Editing a minibinder against a DUF2505 protein

A phenylalanine stands on a helix of our target, a DUF2505 domain-containing protein from Hahella, with lysines and glutamates close by and hydrophobic loops alongside. Facing this site is a 79-residue minibinder with three helices. Every structure and every effect on binding here is a computed prediction, with nothing measured.

Target: MIVKGQQHFPYTAATVFSAIGAPRHIEEKQRFLGSRNIDIRQCEQTDSGLDLEIVREVPAEAPAMLKKFISEWNRVTQEEHWRENAGEYRAQVKVDIQGVPVSIHGEMRLYSEGEGSVHEVTLNFECRVPLVGKKLAEFVAAKSQESMQNEFAFVADYLRANL

Starting binder: NKSEEQREELKEILAQLREVRRRLERGGDVPESFIEILEEFEDLFEELIEAIENGDDDVDEELVDEYIKAAAFVLSQLQ

Modelled complex:
């Protein structure tokens, strides 16, 4: 299952990359999305890019009867490994939701277009659990698509307020 | 004993799957994939309960636990 997203900004790719790769942006975005215990384990500028590892807990609405099966909070680990080449930024992305047997991996691109820039996201969702894997991957992809739209709205507002 | 415990857990989750699916169907504005995953787990859980009640020794206890956790996760995202 593949999910794609695209967002345009009225700033150069370099300006956007510097802003969205900063720990302050990352933490504020996660708090906006409802995460807690946000742990930026890696946010390391390299000669040619940025290596990110972010761990956070996202809420699950687990009523009392579900608590014996799952946590009220889902631990999510996200890795992004960015490389820059001639003003274009590309990342490999991995997302792990603890206790959920869905593999999430993909790419991001950020490049200038005219006076602005374009951020593109492509995520692949795979599950090999017998019988339900396809439908489970489709479900997680649909939930991720909803979250991506909220994330895009936050990023647009954040850049407007801080740039 | 493990199988008996799992049968009861499957029944508890199955009741929740049915309740949530009916609620979402009455509301009428959710993605079809939300209804489809609930229906898939309902069908699966009905089959597993029957297999355990019939003494089927092909039932994989570790896989049943995995199904229970996955269904609980889906339910937690649809409350």
């Amino acid at each position: 299952m593949i999910v794609k997203g695209q967002q345009h900004f009225p700033y150069t790719a370099a300006t956007v990359f510097s802003a969205i790769g900063a720990p302050r942006h990352i933490e504020e975005k996660q708090r906006f999305l409802g995460s807690r215990n946000i742990d930026i384990r890696q946010c390391e500028q390299t000669d040619s890019g940025l290596d990110l590892e972010i761990v956070r807990e996202v809420p699950a609405e687990a009523p009392a009867m579900l608590k014996k099966f799952i946590s009220e909070w889902n631990r999510v680990t996200q890795e992004e490994h960015w490389r820059e080449n001639a003003g274009e930024y590309r990342a490999q992305v991995k997302v792990d939701i603890q206790g959920v047997p869905v593999s999430i991996h993909g790419e991001m691109r950020l490049y200038s277009e005219g006076e602005g820039s374009v951020h593109e996201v492509t995520l692949n969702f795979e599950c090999r659990v017998p019988l339900v894997g396809k439908k489970l991957a489709e479900f997680v992809a649909a939930k991720s698509q909803e979250s991506m739209q909220n994330e895009f709205a936050f990023v647009a507002d954040y850049l407007r307020a801080n740039l | 004993n493990k199988s008996e415990e799992q049968r009861e857990e499957l029944k508890e989750i199955l009741a929740q799957l049915r309740e949530v699916r009916r609620r979402l169907e009455r509301g009428g504005d959710v993605p079809e994939s939300f209804i489809e995953i609930l229906e898939e787990f309902e069908d699966l859980f009905e089959e597993l309960i029957e297999a355990i009640e019939n003494g089927d020794d092909d039932v994989d206890e570790e896989l049943v636990d995995e199904y229970i956790k996955a269904a609980a996760f889906v339910l937690s995202q649809l409350q």

The starting binder's first helix meets the target's Met65, Lys68 and Phe69. Its second lies along target residues from Val132 to Lys143, and its third reaches both regions. That phenylalanine is the target's Phe139. Each mutant is made from the best design so far, the parent, and compared with it. All edits are to the binder.

1. Q: What's the predicted effect on binding of phenylalanine 34 to tyrosine plus phenylalanine 73 to alanine? A: Neutral. On the second helix, Tyr34 keeps the ring against the target's Phe139 and Lys143, adds Ala142, and hydrogen-bonds to Glu146. On the third, Ala73 gives up the target's Val100 and only grazes Ile70. A gain may offset a loss, or neither may matter much. The parent stays.

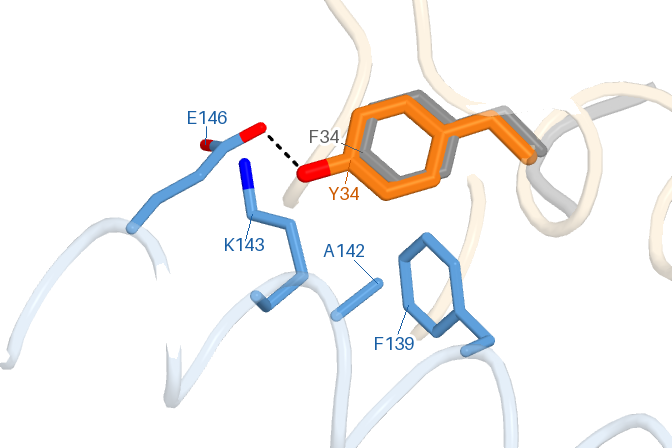
Phenylalanine 34 to tyrosine beside the target's Phe139, Ala142, Lys143 and Glu146, with the old side chain gray, the new one orange and target residues blue. In every panel, a dashed line is a polar contact in that particular model; the discussion ignores those that don't recur across predictions.

2. Q: Is the serine 33 to alanine mutant predicted to bind the target worse? A: No, better. Ser33, on the second helix, only brushes the target's Glu138 and Ala142, whereas Ala33 settles against Glu138. The binder's Phe34 also gains the target's Glu146, and its Glu12 gains Met65. Alanine favors a helix more than serine does, which may help seat this stretch. This mutant becomes the parent.

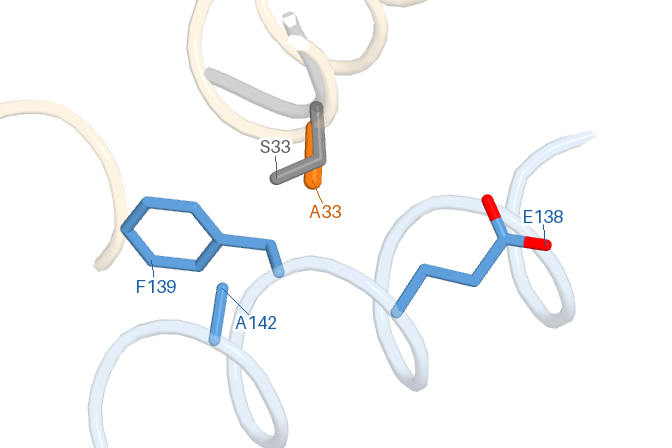
Serine 33 to alanine, with the target's Glu138, Phe139 and Ala142.

3. Q: What's glutamate 36 to glutamine likely to do to predicted binding? A: Likely next to nothing. Glu36, on the second helix, lies against the target's Lys135 and forms a salt bridge with it, but also sits near the like-charged Glu138. Neutral Gln36 hardly reaches either. Losing an attraction and a repulsion together plausibly evens out. We keep Glu36.

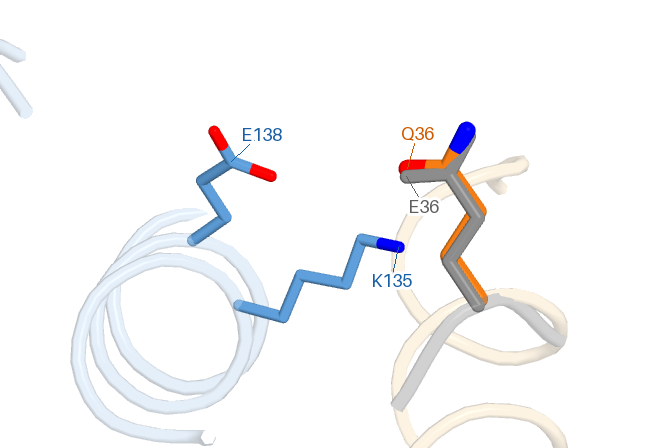
Glutamate 36 to glutamine, with the target's Lys135 and Glu138.

4. Q: What's the computed effect on binding of isoleucine 37 to threonine with serine 76 to tyrosine? A: Strongly negative. In the parent, Ile37 on the second helix nestles against the target's Lys135, Leu136 and Phe139, while Ser76 on the third makes a backbone-to-backbone hydrogen bond with Glu61. The mutant cannot be placed reliably, so its contacts are unknown. Threonine may be too small and polar, or tyrosine too bulky for so close an approach. Both edits are dropped.

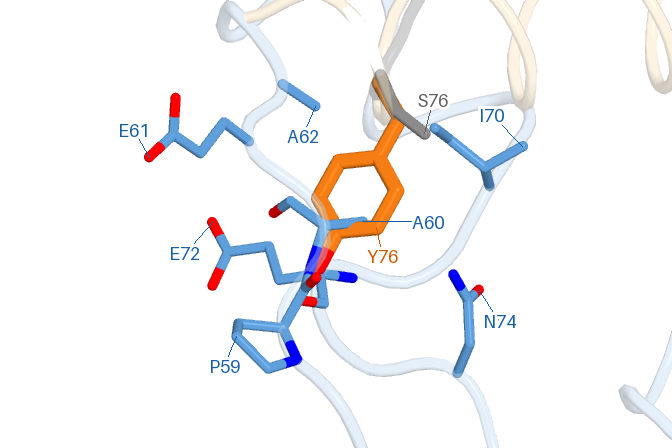
Serine 76 to tyrosine, with the mutant laid onto the parent's pose near the target's Pro59, Glu61, Ile70 and Asn74.

5. Q: Is the glutamate 40 to tryptophan mutant expected to bind worse? A: Yes, far worse. Glu40, on the second helix, rests against the target's Val132 and Lys135. Trp40 touches these and Leu131 too, so added contact is no guarantee of improvement. The large ring may be awkward beside this loop, though the contacts alone don't show why. The parent stands.

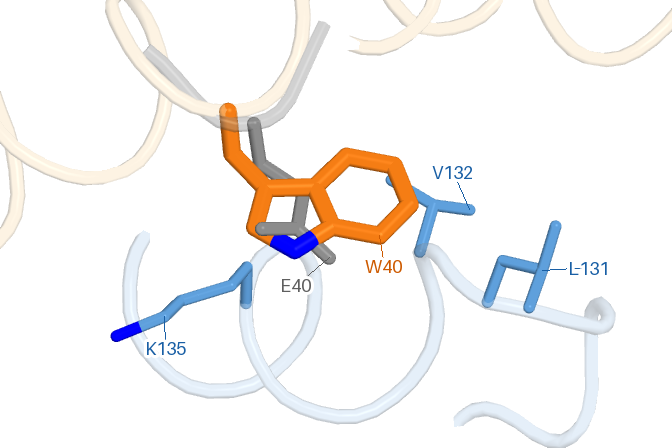
Glutamate 40 to tryptophan, with the target's Leu131, Val132 and Lys135.

6. Q: What's glutamate 12 to glutamine likely to do to modelled binding? A: Likely very little. On the first helix, Glu12 touches the target's Met65 and forms a salt bridge with Lys68. Gln12 keeps the former and loses the latter. The bridge seems to be worth little, as is common where water competes for the charges. Glu12 stays.

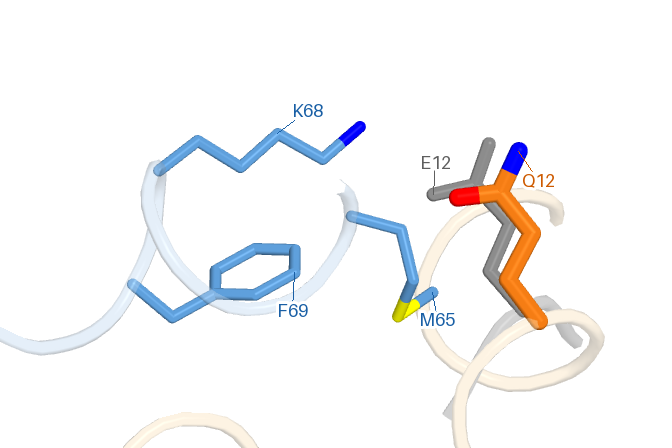
Glutamate 12 to glutamine, with the target's Met65, Lys68 and Phe69.

7. Q: How about the predicted effect of glutamate 12 to isoleucine together with phenylalanine 41 to asparagine? A: Strongly negative. No trustworthy placement emerges. In the parent, Glu12 meets the target's Met65 and Lys68, and Phe41 on the second helix covers Val132. Since the Lys68 bridge appears dispensable, suspicion falls on trading a hydrophobic ring for a small polar amide, but the pair cannot settle it. Neither edit is kept.

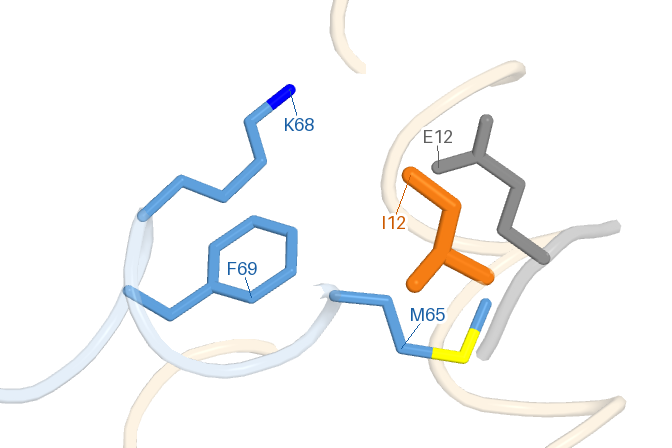
Glutamate 12 to isoleucine, with the target's Met65, Lys68 and Phe69.

8. Q: With isoleucine 13 to valine and phenylalanine 41 to tyrosine, is the mutant predicted to bind worse? A: Yes, much worse. Ile13, on the first helix, spans the target's Met65 and Phe69; the shorter Val13 reaches only Phe69. Tyr41 still covers the target's Val132, while the binder's Tyr67 loses its packing against Pro130. Thinner packing at 13 or a hydroxyl in hydrophobic surroundings at 41 could be responsible. The parent is unchanged.

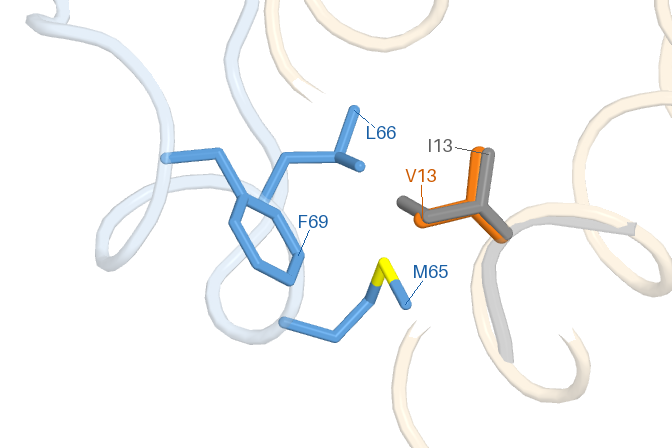
Isoleucine 13 to valine, with the target's Met65, Leu66 and Phe69.

9. Q: What are leucine 44 to tyrosine and glutamine 77 to glutamate likely to do to computed binding? A: Likely diminish it greatly. Leu44, on the second helix, skims the target's Leu131 and Val132, and Tyr44 finds no lasting contact. On the third helix, Glu77 keeps the glutamine's contact with the target's Phe139 and its backbone hydrogen bond to Lys143, and now leans on that lysine too. The binder's Tyr67 loses packing against Pro130. These modest shifts don't explain so large a fall. Both edits are discarded.

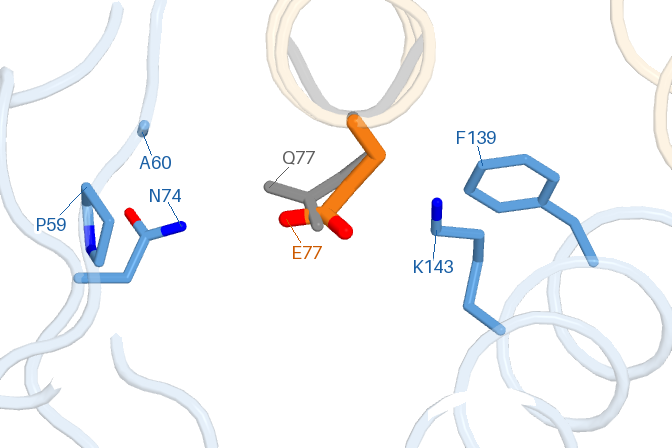
Glutamine 77 to glutamate, with the target's Pro59, Ala60, Asn74, Phe139 and Lys143.

10. Q: What's the predicted effect of phenylalanine 34 to tyrosine by itself? A: Neutral. Both rings lie against the target's Phe139, Ala142 and Lys143. Tyrosine swaps packing against Glu146 for a hydrogen bond to it, and the binder's Glu12 slips off Met65. The new bond may merely repay the hydroxyl's lost water. This also hints that removing the Phe73 ring in mutant 1 costs little. We keep Phe34.

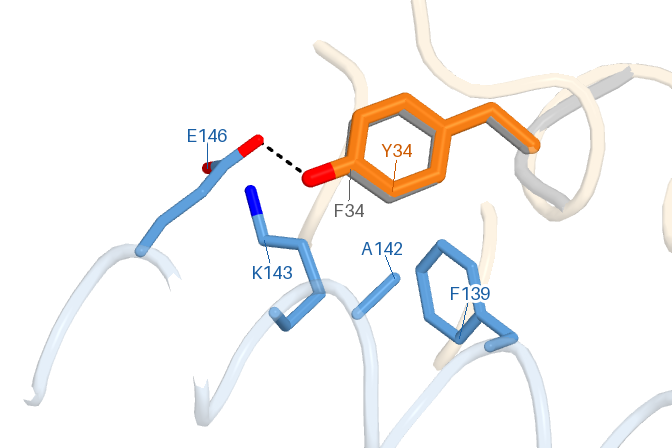
Phenylalanine 34 to tyrosine, with the target's Phe139, Ala142, Lys143 and Glu146.

11. Q: Is the mutant with glutamate 40 to alanine and alanine 70 to leucine expected to bind worse? A: No, better. Ala40 withdraws to a light touch on the target's Val132 and Lys135. On the third helix, Ala70 scarcely reaches the target's Leu136, but Leu70 fits against Pro101, Val129 and Leu136. The binder's Glu12 loses Met65, and its Tyr67 loses packing against Pro130. Filling a hydrophobic hollow is an appealing explanation, though neither edit is tested alone. Both enter the new parent.

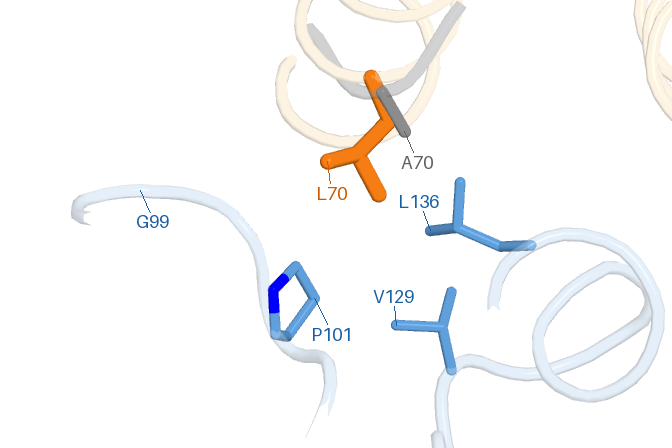
Alanine 70 to leucine, with the target's Gly99, Pro101, Val129 and Leu136.

12. Q: What are phenylalanine 41 to lysine and serine 76 to alanine likely to do to predicted binding? A: Likely diminish it sharply. The mutant has no dependable position on the target. Alanine could in principle keep Ser76's backbone bond to the target's Glu61, whereas lysine brings a charge where Phe41 covers Val132. That points toward position 41, although it is never edited alone. The parent stays.

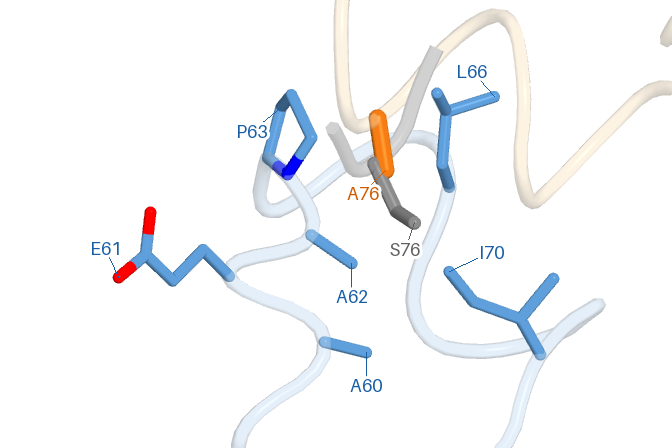
Serine 76 to alanine, with the target's Ala60, Glu61, Pro63, Leu66 and Ile70.

13. Q: What's the modelled effect on binding of tyrosine 67 to proline? A: Negative. Tyr67, on the third helix, lies against the target's Val129 and Val132 and hydrogen-bonds to the backbone of Pro130. Pro67 holds no stable contact, and the binder's Ile13 loses Met65. Proline removes both ring and hydroxyl, and may also distort the helix. Tyr67 is retained.

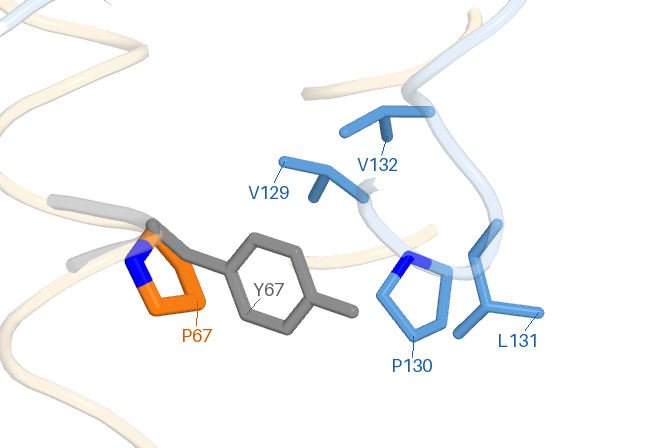
Tyrosine 67 to proline, with the target's Val129, Pro130, Leu131 and Val132.

14. Q: Is the valine 74 to methionine mutant predicted to bind worse? A: Yes, worse. Either side chain meets the target's Phe139 from the third helix, and the binder's Ala72 even gains Phe69, so the contacts offer no clear reason. Perhaps compact valine fits beside the ring better than long, flexible methionine. Val74 stays.

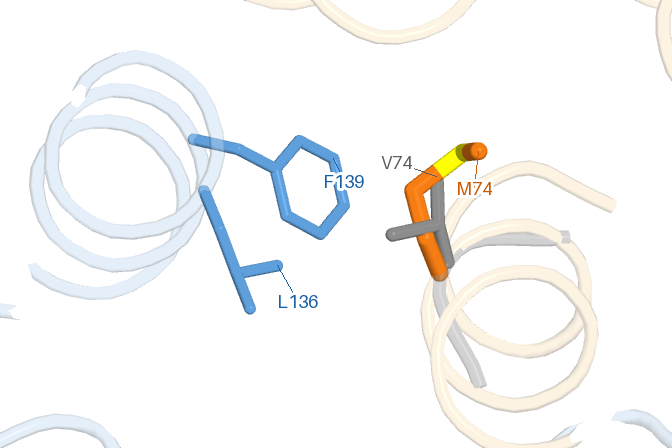
Valine 74 to methionine, with the target's Leu136 and Phe139.

15. Q: What are glutamate 12 to isoleucine and isoleucine 37 to leucine likely to do to computed binding? A: Likely diminish it. Ile12 gives up the bridge to the target's Lys68, which the binder's Glu9 takes over, and just grazes Met65. Leu37 keeps the target's Lys135, Leu136 and Phe139. Yet the binder's Ile13, Ala33 and Phe34 lose Met65, Glu138 and Glu146 respectively. Altered side-chain shapes may shift the helices, with either edit the possible cause. Neither is carried forward.

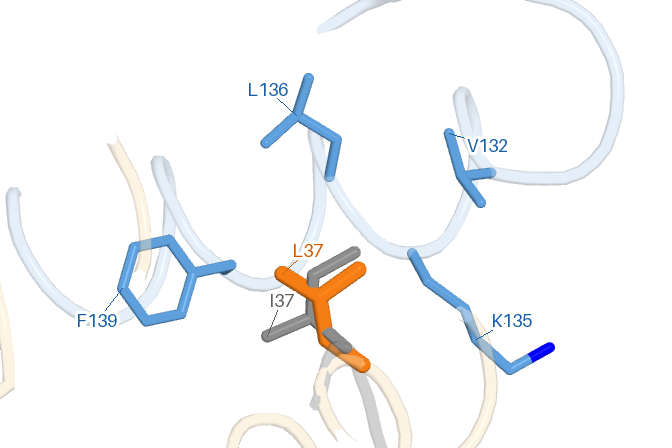
Isoleucine 37 to leucine, with the target's Val132, Lys135, Leu136 and Phe139.

The best design overall is mutant 11, which carries serine 33 to alanine, glutamate 40 to alanine and alanine 70 to leucine. It is predicted to bind far better than the start, with a confidently modelled interface.

Final binder: NKSEEQREELKEILAQLREVRRRLERGGDVPEAFIEILEAFEDLFEELIEAIENGDDDVDEELVDEYIKLAAFVLSQLQ

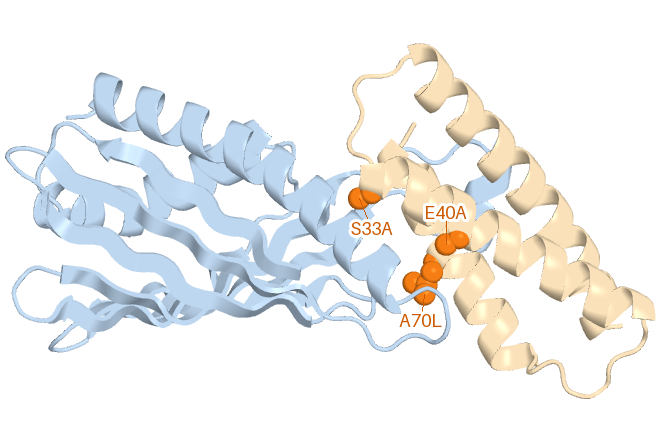
The final complex, with the target pale blue, the binder pale orange and the side chains that differ from the start as orange spheres.

So what does this target want? The predictions favor hydrophobic cover for its Phe139, supplied by the binder's Phe34 (or tyrosine), Ile37, compact Val74 and Leu78, with alanine at 33 alongside. Around the target's Pro101 and its loop from Val129 to Val132, they favor Tyr67 and Phe41, and Leu70 paired with a small Ala40. The binder's Ile13 covers the target's Met65 and Phe69, and the backbone at 76 and 77 bonds to Glu61 and Lys143. The charges at binder positions 12 and 36 each seem optional.

The predictions argue against tryptophan at 40, proline at 67 and methionine at 74. They also counsel caution over polar groups at 41, replacing isoleucine at 13 or 37, and edits at 44, 76 and 77, though all that evidence comes from paired edits.